A tyrosine on one of the target's helices lay in the middle of the site, with an arginine and a lysine farther along that helix and a cluster of aromatic side chains nearby. The target was a nuclear transport factor 2 family protein from a Chloroflexota bacterium, possibly a single domain of it, and the binder was a 93-residue minibinder. All structures and binding effects described here were computed and would need experiments to confirm them.

Target sequence: MKRSATDEESIRGVATAYLESWLDGDGERMRGALHPDLAKRGLDYADGRPSGVHHLTADYMGRSAAKGPRPQFARTCEVTVLDIADNIASVKVMSEPFVDYLHLAKLEGRWSIVNVLYEDREPAN

Starting binder: MRFDLEDFRELGKLLDEEDFEELLEVIEELENEELEGPSREEAKRKLKELARKFHKVAFEVERNSDDPELKKLARRFQDTMVEVLKSFGIPRQ

Backbone model:
């Protein structure tokens, strides 16, 4: 199989939908970016230091987005496609509040996010 | 307090009732419109940490409990905490 510009466009579109849906309060768009069996993890903090890991599901992410828009955050969405294989991809998304590392899979011709690891960002100086 | 969190005290018992009281206290602090600057940022950080502790309890309950009413409570807690954090401008995915 070969990579195509269509695959990269789709991957970028899914990664963008993931962040923009959260900002816009769009639960359907969030669920559309995610595989139902999503494994999402983020860092816990204690006294401002990483102390553990927590888990989030696709359903949680859809419900969280649906709570309404979050206009207090800038709409920056810097997507870096790190690598594309035939049916999986690795992507970094940088937003004002988060750094997200994503793994996407292409299943029946459709790209969706199957893993996330994220952490909070500190404000810029 | 603007949010009614007393219903979730049962989840507090699964983790630590003192942490639950601290969660209520920090939410009350953030509801103070005059809290500003580094003190407000510290309260937000504390709320994020406490909310995550209870999220982990709620996640385990929703995943592992045989009690459908307790699972509904855990789901309601997750939904309520998203609203609480959003209301204070605290980013959380």
């Amino acid at each position: 199989m070969k990579r195509s510009a269509t695959d990269e466009e789709s991957i970028r579109g899914v990664a963008t939908a993931y962040l923009e849906s959260w900002l816009d309060g769009d639960g359907e768009r969030m669920r559309g970016a995610l595989h139902p069996d999503l494994a999402k993890r983020g860092l816990d903090y204690a006294d401002g230091r990483p102390s553990g890991v927590h888990h989030l599901t696709a359903d949680y992410m859809g419900r969280s987005a649906a709570k309404g828009p979050r206009p207090q955050f800038a709409r920056t969405c810097e997507v870096t496609v790190l690598d594309i294989a035939d049916n999986i991809a690795s992507v970094k998304v940088m937003s004002e509040p988060f750094v997200d590392y994503l793994h996407l899979a292409k299943l029946e011709g459709r790209w969706s996010i199957v893993n996330v690891l994220y952490e909070d960002r500190e404000p810029a100086n | 307090m603007r949010f009614d969190l007393e219903d979730f005290r049962e989840l507090g018992k699964l983790l630590d009732e003192e942490d639950f009281e601290e969660l209520l206290e920090v939410i009350e602090e953030l509801e103070n419109e005059e809290l500003e600057g580094p003190s407000r940022e510290e309260a937000k950080r504390k709320l994020k940490e406490l909310a995550r502790k209870f999220h982990k309890v709620a996640f385990e309950v929703e995943r592992n409990s045989d009690d459908p009413e307790l699972k509904k409570l855990a789901r309601r807690f997750q939904d309520t905490m998203v609203e609480v954090l959003k209301s204070f401008g605290i980013p959380r995915q």

The binder met the site through its third and fourth helices and its C-terminal tail. Each mutant was made from, and compared with, the best design up to that point, called the reference.

## Mutant 1: E83→S

Binder E83, on helix 4, lay against target K67 and formed a salt bridge with it. Serine was predicted to be tolerated, with no real gain, so the reference stood. S83 only grazed K67, and binder R52 lost its hydrogen bond to target H54. The ion pair was probably dispensable, as exposed ones often are when water competes for both charges.

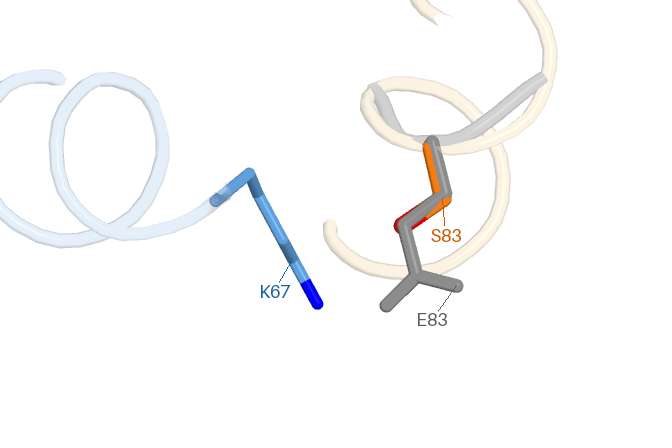
E83→S beside target K67, with the old side chain in gray, the new one in orange and the target in blue. These views use one predicted model apiece and draw its polar contacts as dashes; some don't hold up in repeat predictions, and the text doesn't count them.

## Mutant 2: L85→A

Binder L85, also on helix 4, had no lasting contact with the target. Predicted affinity rose with alanine, and this mutant became the reference. A85 stayed clear of the target too, but hydrogen bonds appeared from binder K56 to the backbone of target V53 and from the backbone of binder Q93 to target Y60. The effect was presumably indirect, with the smaller side chain perhaps letting the helices and tail settle differently.

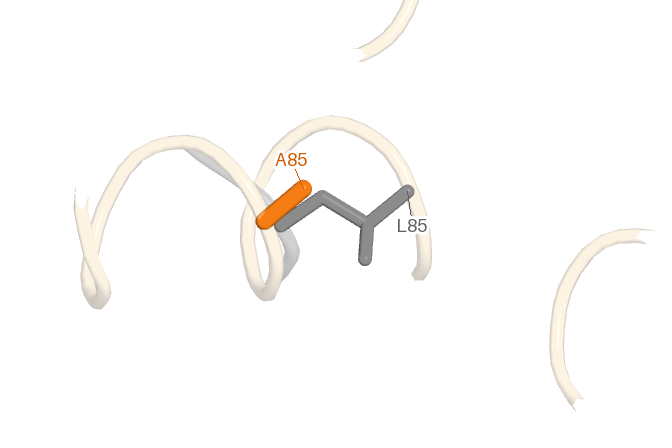
L85→A, with no target residue near enough to be drawn.

## Mutant 3: R92→W

In the binder's tail, R92 hydrogen-bonded through its backbone to target W22. The calculation was indifferent to tryptophan, and it was not kept. W92 retained that bond and added one to target Y60. Binder F59 reached target T57, and the Q93 backbone bonded to target Y118. However, binder H55 lost its bond to the backbone of target H55, and binder Q78 let go of target Y60 and R63. Gains and losses may have cancelled.

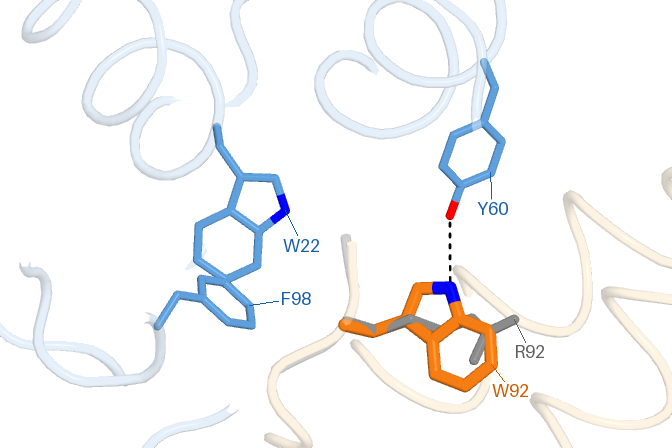
R92→W with target W22, Y60 and F98.

## Mutant 4: D79→N

Binder D79, on helix 4, formed a salt bridge with target R63 and rested against K67. Asparagine was predicted to be severely damaging and was dropped. The mutant could not be placed reliably on the target, so its contacts were unknown. Because asparagine is nearly the size of aspartate but neutral, the likeliest cause was the loss of negative charge beside these basic residues.

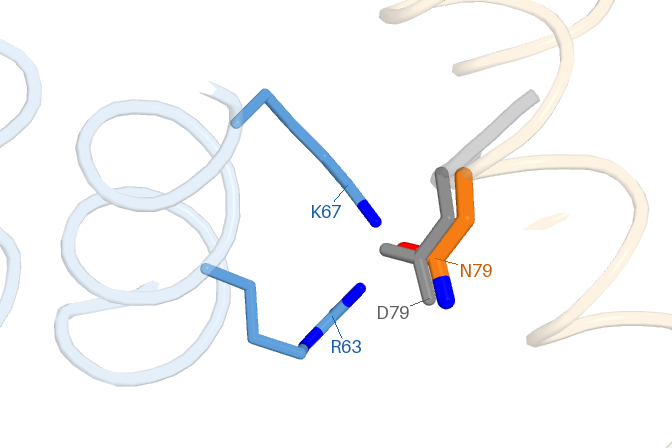
D79→N laid onto the reference pose, with target R63 and K67.

## Mutant 5: Q93→R

The binder's last residue, Q93, hydrogen-bonded to target Y18 and K40, bonded through its backbone to Y60, and touched M61, F98 and Y118. The calculation strongly disfavored arginine, leaving the reference in place. No trustworthy binding arrangement emerged. A longer, positively charged side chain was probably hard to fit into a largely aromatic pocket that already held target K40.

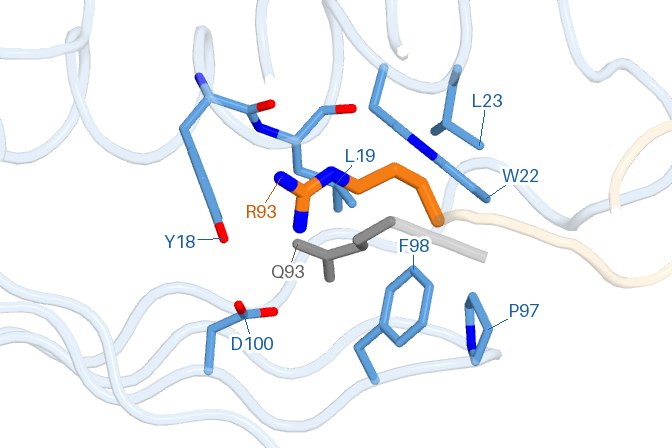
Q93→R laid onto the reference pose, among target Y18, L19, W22, L23, P97, F98 and D100.

## Mutant 6: H55→Y

Binder H55, on helix 3, hydrogen-bonded to the backbone of the target's own H55 and sat against target L56 and Y60. Predicted affinity fell sharply with tyrosine, which was discarded. Y55 kept only the Y60 contact, and binder Q78 was parted from that ring. New links from binder D79 to target K67 and binder R92 to target Y60 did not compensate. The hydrogen bond had also vanished in R92→W without a net penalty, so the larger ring's poor fit may have mattered as well.

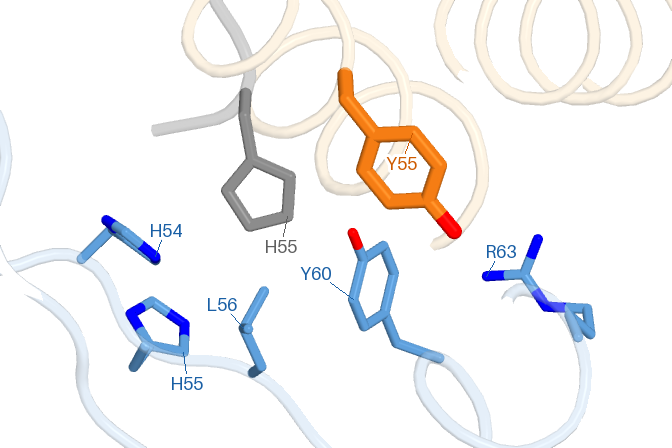
H55→Y with target H54, H55, L56, Y60 and R63.

## Mutant 7: R92→Y

Binder R92 still offered just its backbone hydrogen bond to target W22. Tyrosine was expected to enhance affinity, and the mutant became the reference, now carrying A85 and Y92. The new ring only brushed target W22, Y60 and F98, while binder Q93 lost contact with target M61, so the contacts did not explain the gain. Tyrosine may have suited the edge of the aromatic cluster, although tryptophan's result showed that a ring alone was not enough.

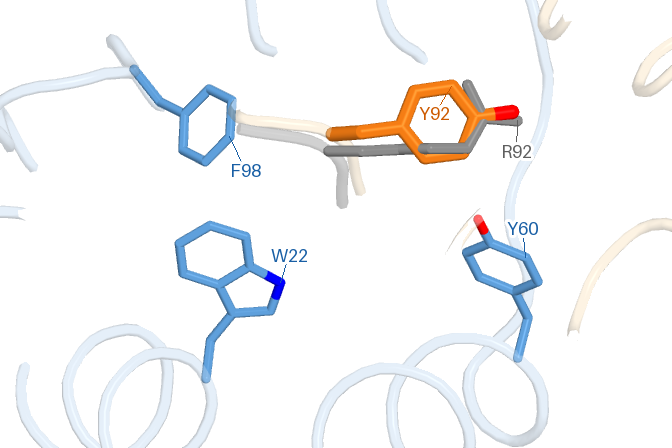
R92→Y with target W22, Y60 and F98.

## Mutant 8: F59→Y

On helix 3, binder F59 leaned on target H55. Tyrosine left predicted affinity essentially unchanged and was not adopted. Y59 held the same contact and also reached target T57. There seemed to be room for the hydroxyl, but little to gain from it.

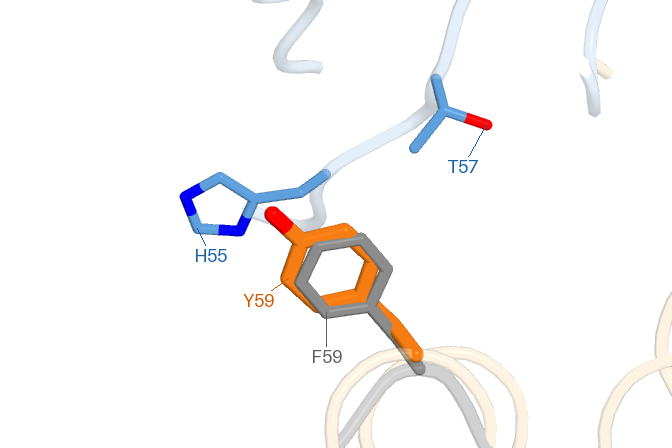
F59→Y next to target H55 and T57.

## Mutant 9: S39→A

Binder S39, on helix 3, did not engage the target in any sustained way. Alanine was predicted to be neutral, and the reference was retained. A39 was equally uninvolved, so a small change outside the interface probably had little to act on.

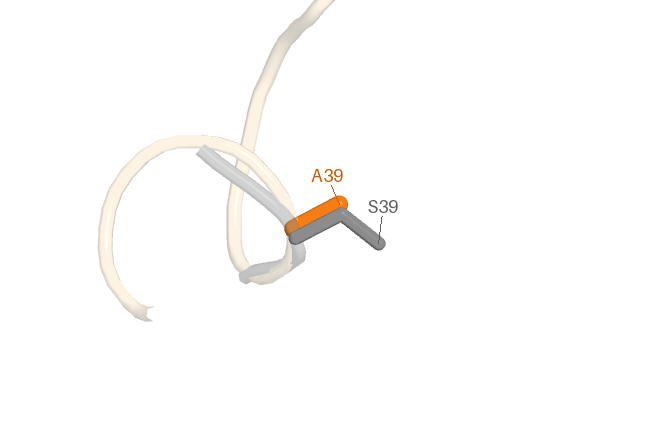
S39→A, with no target residue within drawing range.

## Mutant 10: E33→P

Binder E33 occupied a loop and had no regular partner on the target. The calculation neither favored nor disfavored proline, so it was not carried forward. P33 formed no persistent contact either. The loop apparently accepted a stiffer backbone without disturbing the binding face.

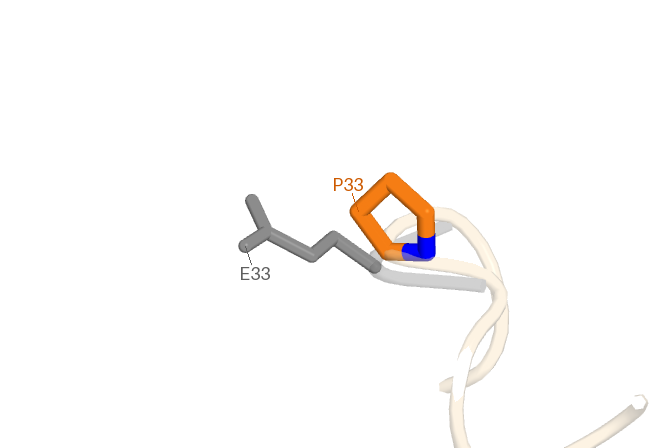
E33→P, with no target residue close enough to show.

## Mutant 11: R75→E

Binder R75, on helix 4, formed a salt bridge with target D59 while lying against the like-charged R63. Reversing the charge was predicted to be tolerated, and the reference did not change. E75 paired with R63 but now sat near the like-charged D59. Either charge met both attraction and repulsion here, which probably explained the even result.

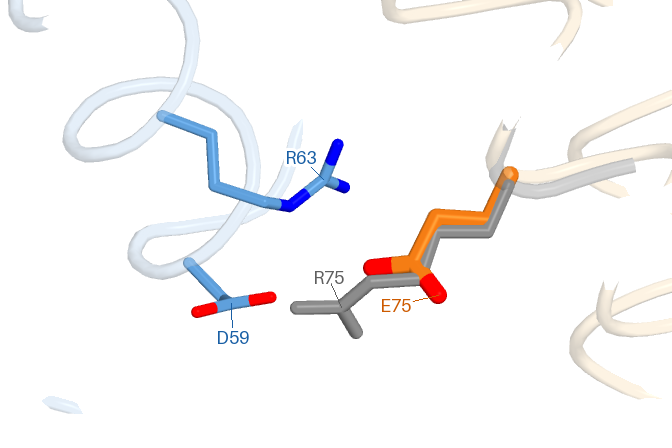
R75→E with target D59 and R63.

## Mutant 12: Q78→R

Binder Q78, on helix 4, rested against target Y60. Arginine was expected to reduce affinity greatly and was rejected. R78 gave up that contact and brought a positive charge close to target R63, while binder H55 slipped off target L56. Repulsion from R63 was a plausible cause, since R78, unlike R75, had no compensating salt bridge.

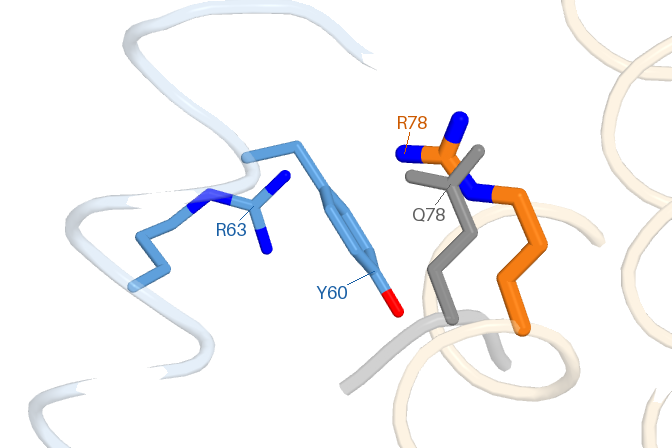
Q78→R with target Y60 and R63.

## Mutant 13: Q78→E

The same glutamine, in contact with target Y60, was next exchanged for glutamate. Predicted affinity held about level, so Q78 stayed. E78 preserved the Y60 contact and formed a salt bridge with target R63. Binder Q93 regained target M61, and binder K56 drew away from target H54. Negative charge fitted here but may have added little because binder D79 already paired with R63.

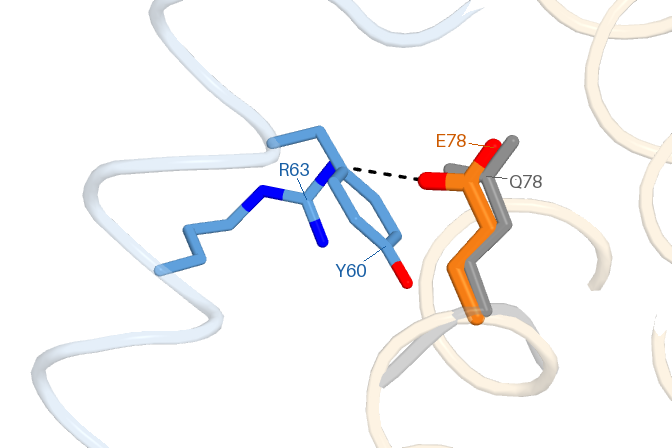
Q78→E with target Y60 and R63.

## Mutant 14: K86→A

Binder K86, on helix 4, ran along target K67, G68 and R70 and hydrogen-bonded to the backbone of P69. Alanine was predicted to be tolerated, though it did not displace the reference. A86 made only a glancing contact with target Q72, and binder R45 came to rest against target D47. The lysine's contacts may have been offset by the cost of holding a positive charge near K67 and R70.

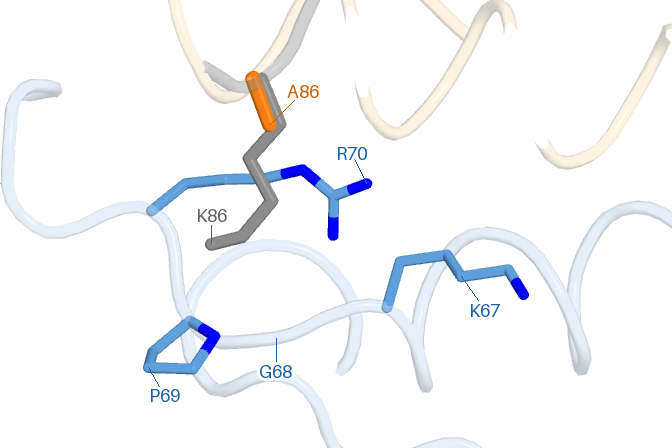
K86→A beside target K67, G68, P69 and R70.

## Mutant 15: Y92→M

Binder Y92 lay in light contact with target W22, Y60 and F98. Methionine was predicted to be highly damaging, and tyrosine was kept. M92 skimmed target W22, S64 and F98. Binder H55 lost its hold on the target H55 backbone and L56, and binder Q78 left Y60, although binder F59 gained target T57 and D79 gained a salt bridge with K67. A flexible chain may have seated the tail less well than the ring, but the faint local contacts did not account for so large a drop.

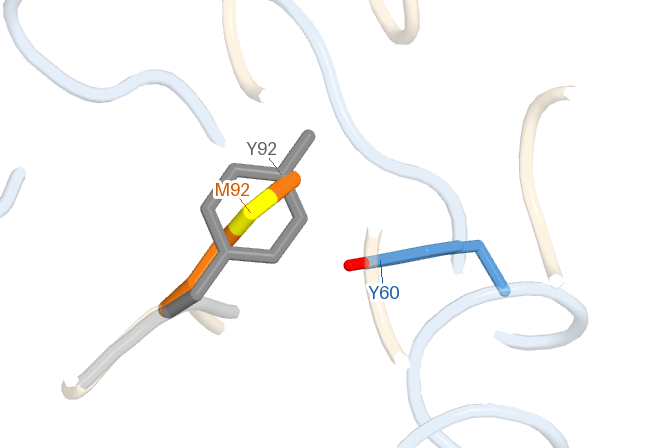
Y92→M near target Y60.

## Mutant 16: R52→L

Binder R52, on helix 3, hydrogen-bonded to target H54 and Y118 and lay along H54. With leucine, predicted affinity neither rose nor fell appreciably, and the reference remained. L52 covered H54 without the hydrogen bonds, and binder Q93 picked up target M61. Nonpolar contact with the histidine ring appeared to be sufficient.

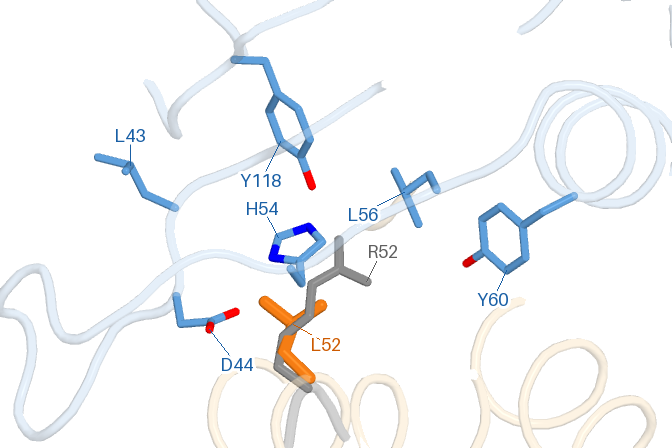
R52→L among target L43, D44, H54, L56, Y60 and Y118.

## Mutant 17: E49→G

Binder E49, on helix 3, touched target Y45 and A46 and hydrogen-bonded to the backbone of D47. Glycine was expected to make little difference to affinity and was not taken up. G49 had no stable target contact, and the backbone bond from binder Q93 to target Y60 disappeared. The glutamate probably contributed little overall, perhaps because its partner D47 was also acidic.

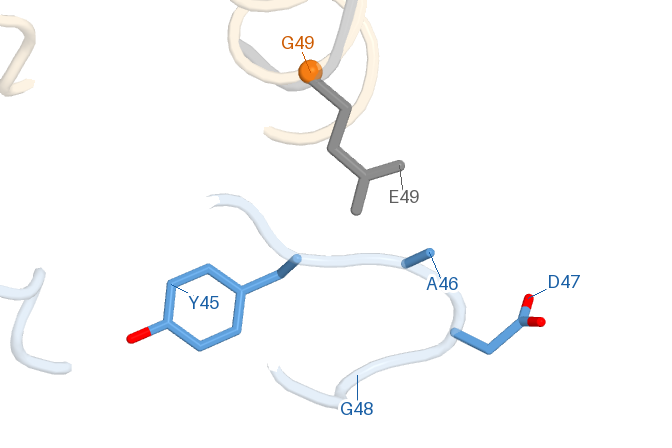
E49→G with target Y45, A46, D47 and G48.

## Mutant 18: Q93→M

In this reference, binder Q93 touched target W22 and F98, hydrogen-bonded to K40 and bonded through its backbone to Y60. The calculation treated methionine as roughly equivalent, so glutamine stayed. M93 lost the K40 bond but kept the backbone one and nestled among target W22, M61, F98 and Y118. Binder R52 lost its bond to Y118. Hydrophobic contact seemed to stand in for polar contact, which, given arginine's result, suggested a pocket suited to neutral side chains of moderate size.

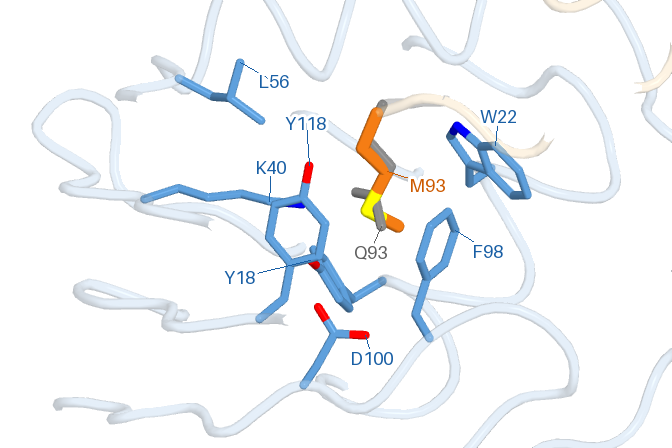
Q93→M among target Y18, W22, K40, L56, F98, D100 and Y118.

## Mutant 19: K48→L

Binder K48, on helix 3, formed a salt bridge with target D120. Leucine was predicted to be tolerated, with no advantage over the reference. L48 scarcely reached D120, but binder R52 took over the salt bridge, which may have masked the loss. The backbone of binder Q93 also switched its hydrogen bond from target Y60 to Y118.

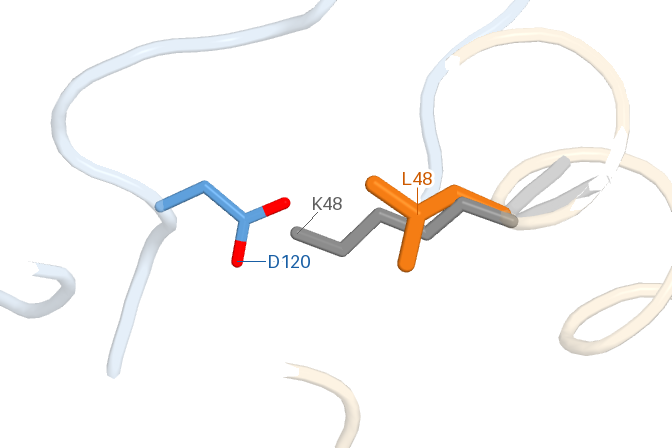
K48→L beside target D120.

## The best design and what the target favored

The best design was mutant 7, carrying L85→A + R92→Y. The calculation favored it by a wide margin over the starting binder and modelled its interface with confidence.

Final binder: MRFDLEDFRELGKLLDEEDFEELLEVIEELENEELEGPSREEAKRKLKELARKFHKVAFEVERNSDDPELKKLARRFQDTMVEVAKSFGIPYQ

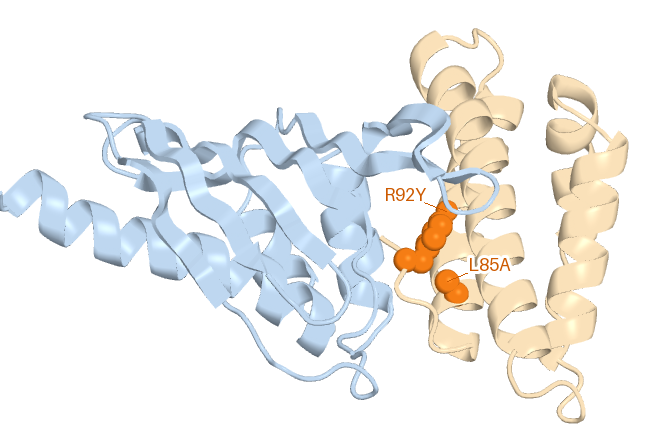
The final complex, with the target in pale blue, the binder in pale orange and the side chains that differ from the start as orange spheres.

The predictions favored a binder that surrounded target Y60 and complemented the nearby R63. On helix 3, that meant histidine rather than the larger tyrosine at binder position 55, against target L56, Y60 and the H55 backbone. On helix 4, it meant a negative charge at 79, where even asparagine was strongly disfavored, and glutamine or glutamate at 78. Alanine was preferred to leucine at 85, although neither engaged the target.

In the tail, the calculation preferred tyrosine at binder position 92, where tryptophan only matched arginine and methionine fell far short of tyrosine. Position 93 accepted neutral glutamine or methionine in the pocket by target W22 and F98. Arginine at 78 or 93 was among the clearest things to avoid.

Binder positions 48, 49, 52, 59, 75, 83 and 86 each tolerated the single replacement tried, often despite losing a salt bridge or hydrogen bond, but these changes were never combined. Binder K56 (against target D44, V53 and H54), V82 (against Y60, S64 and K67) and P91 (against F73, P97 and F98) belonged to the modelled interface but were never replaced, so their side-chain needs remained unknown.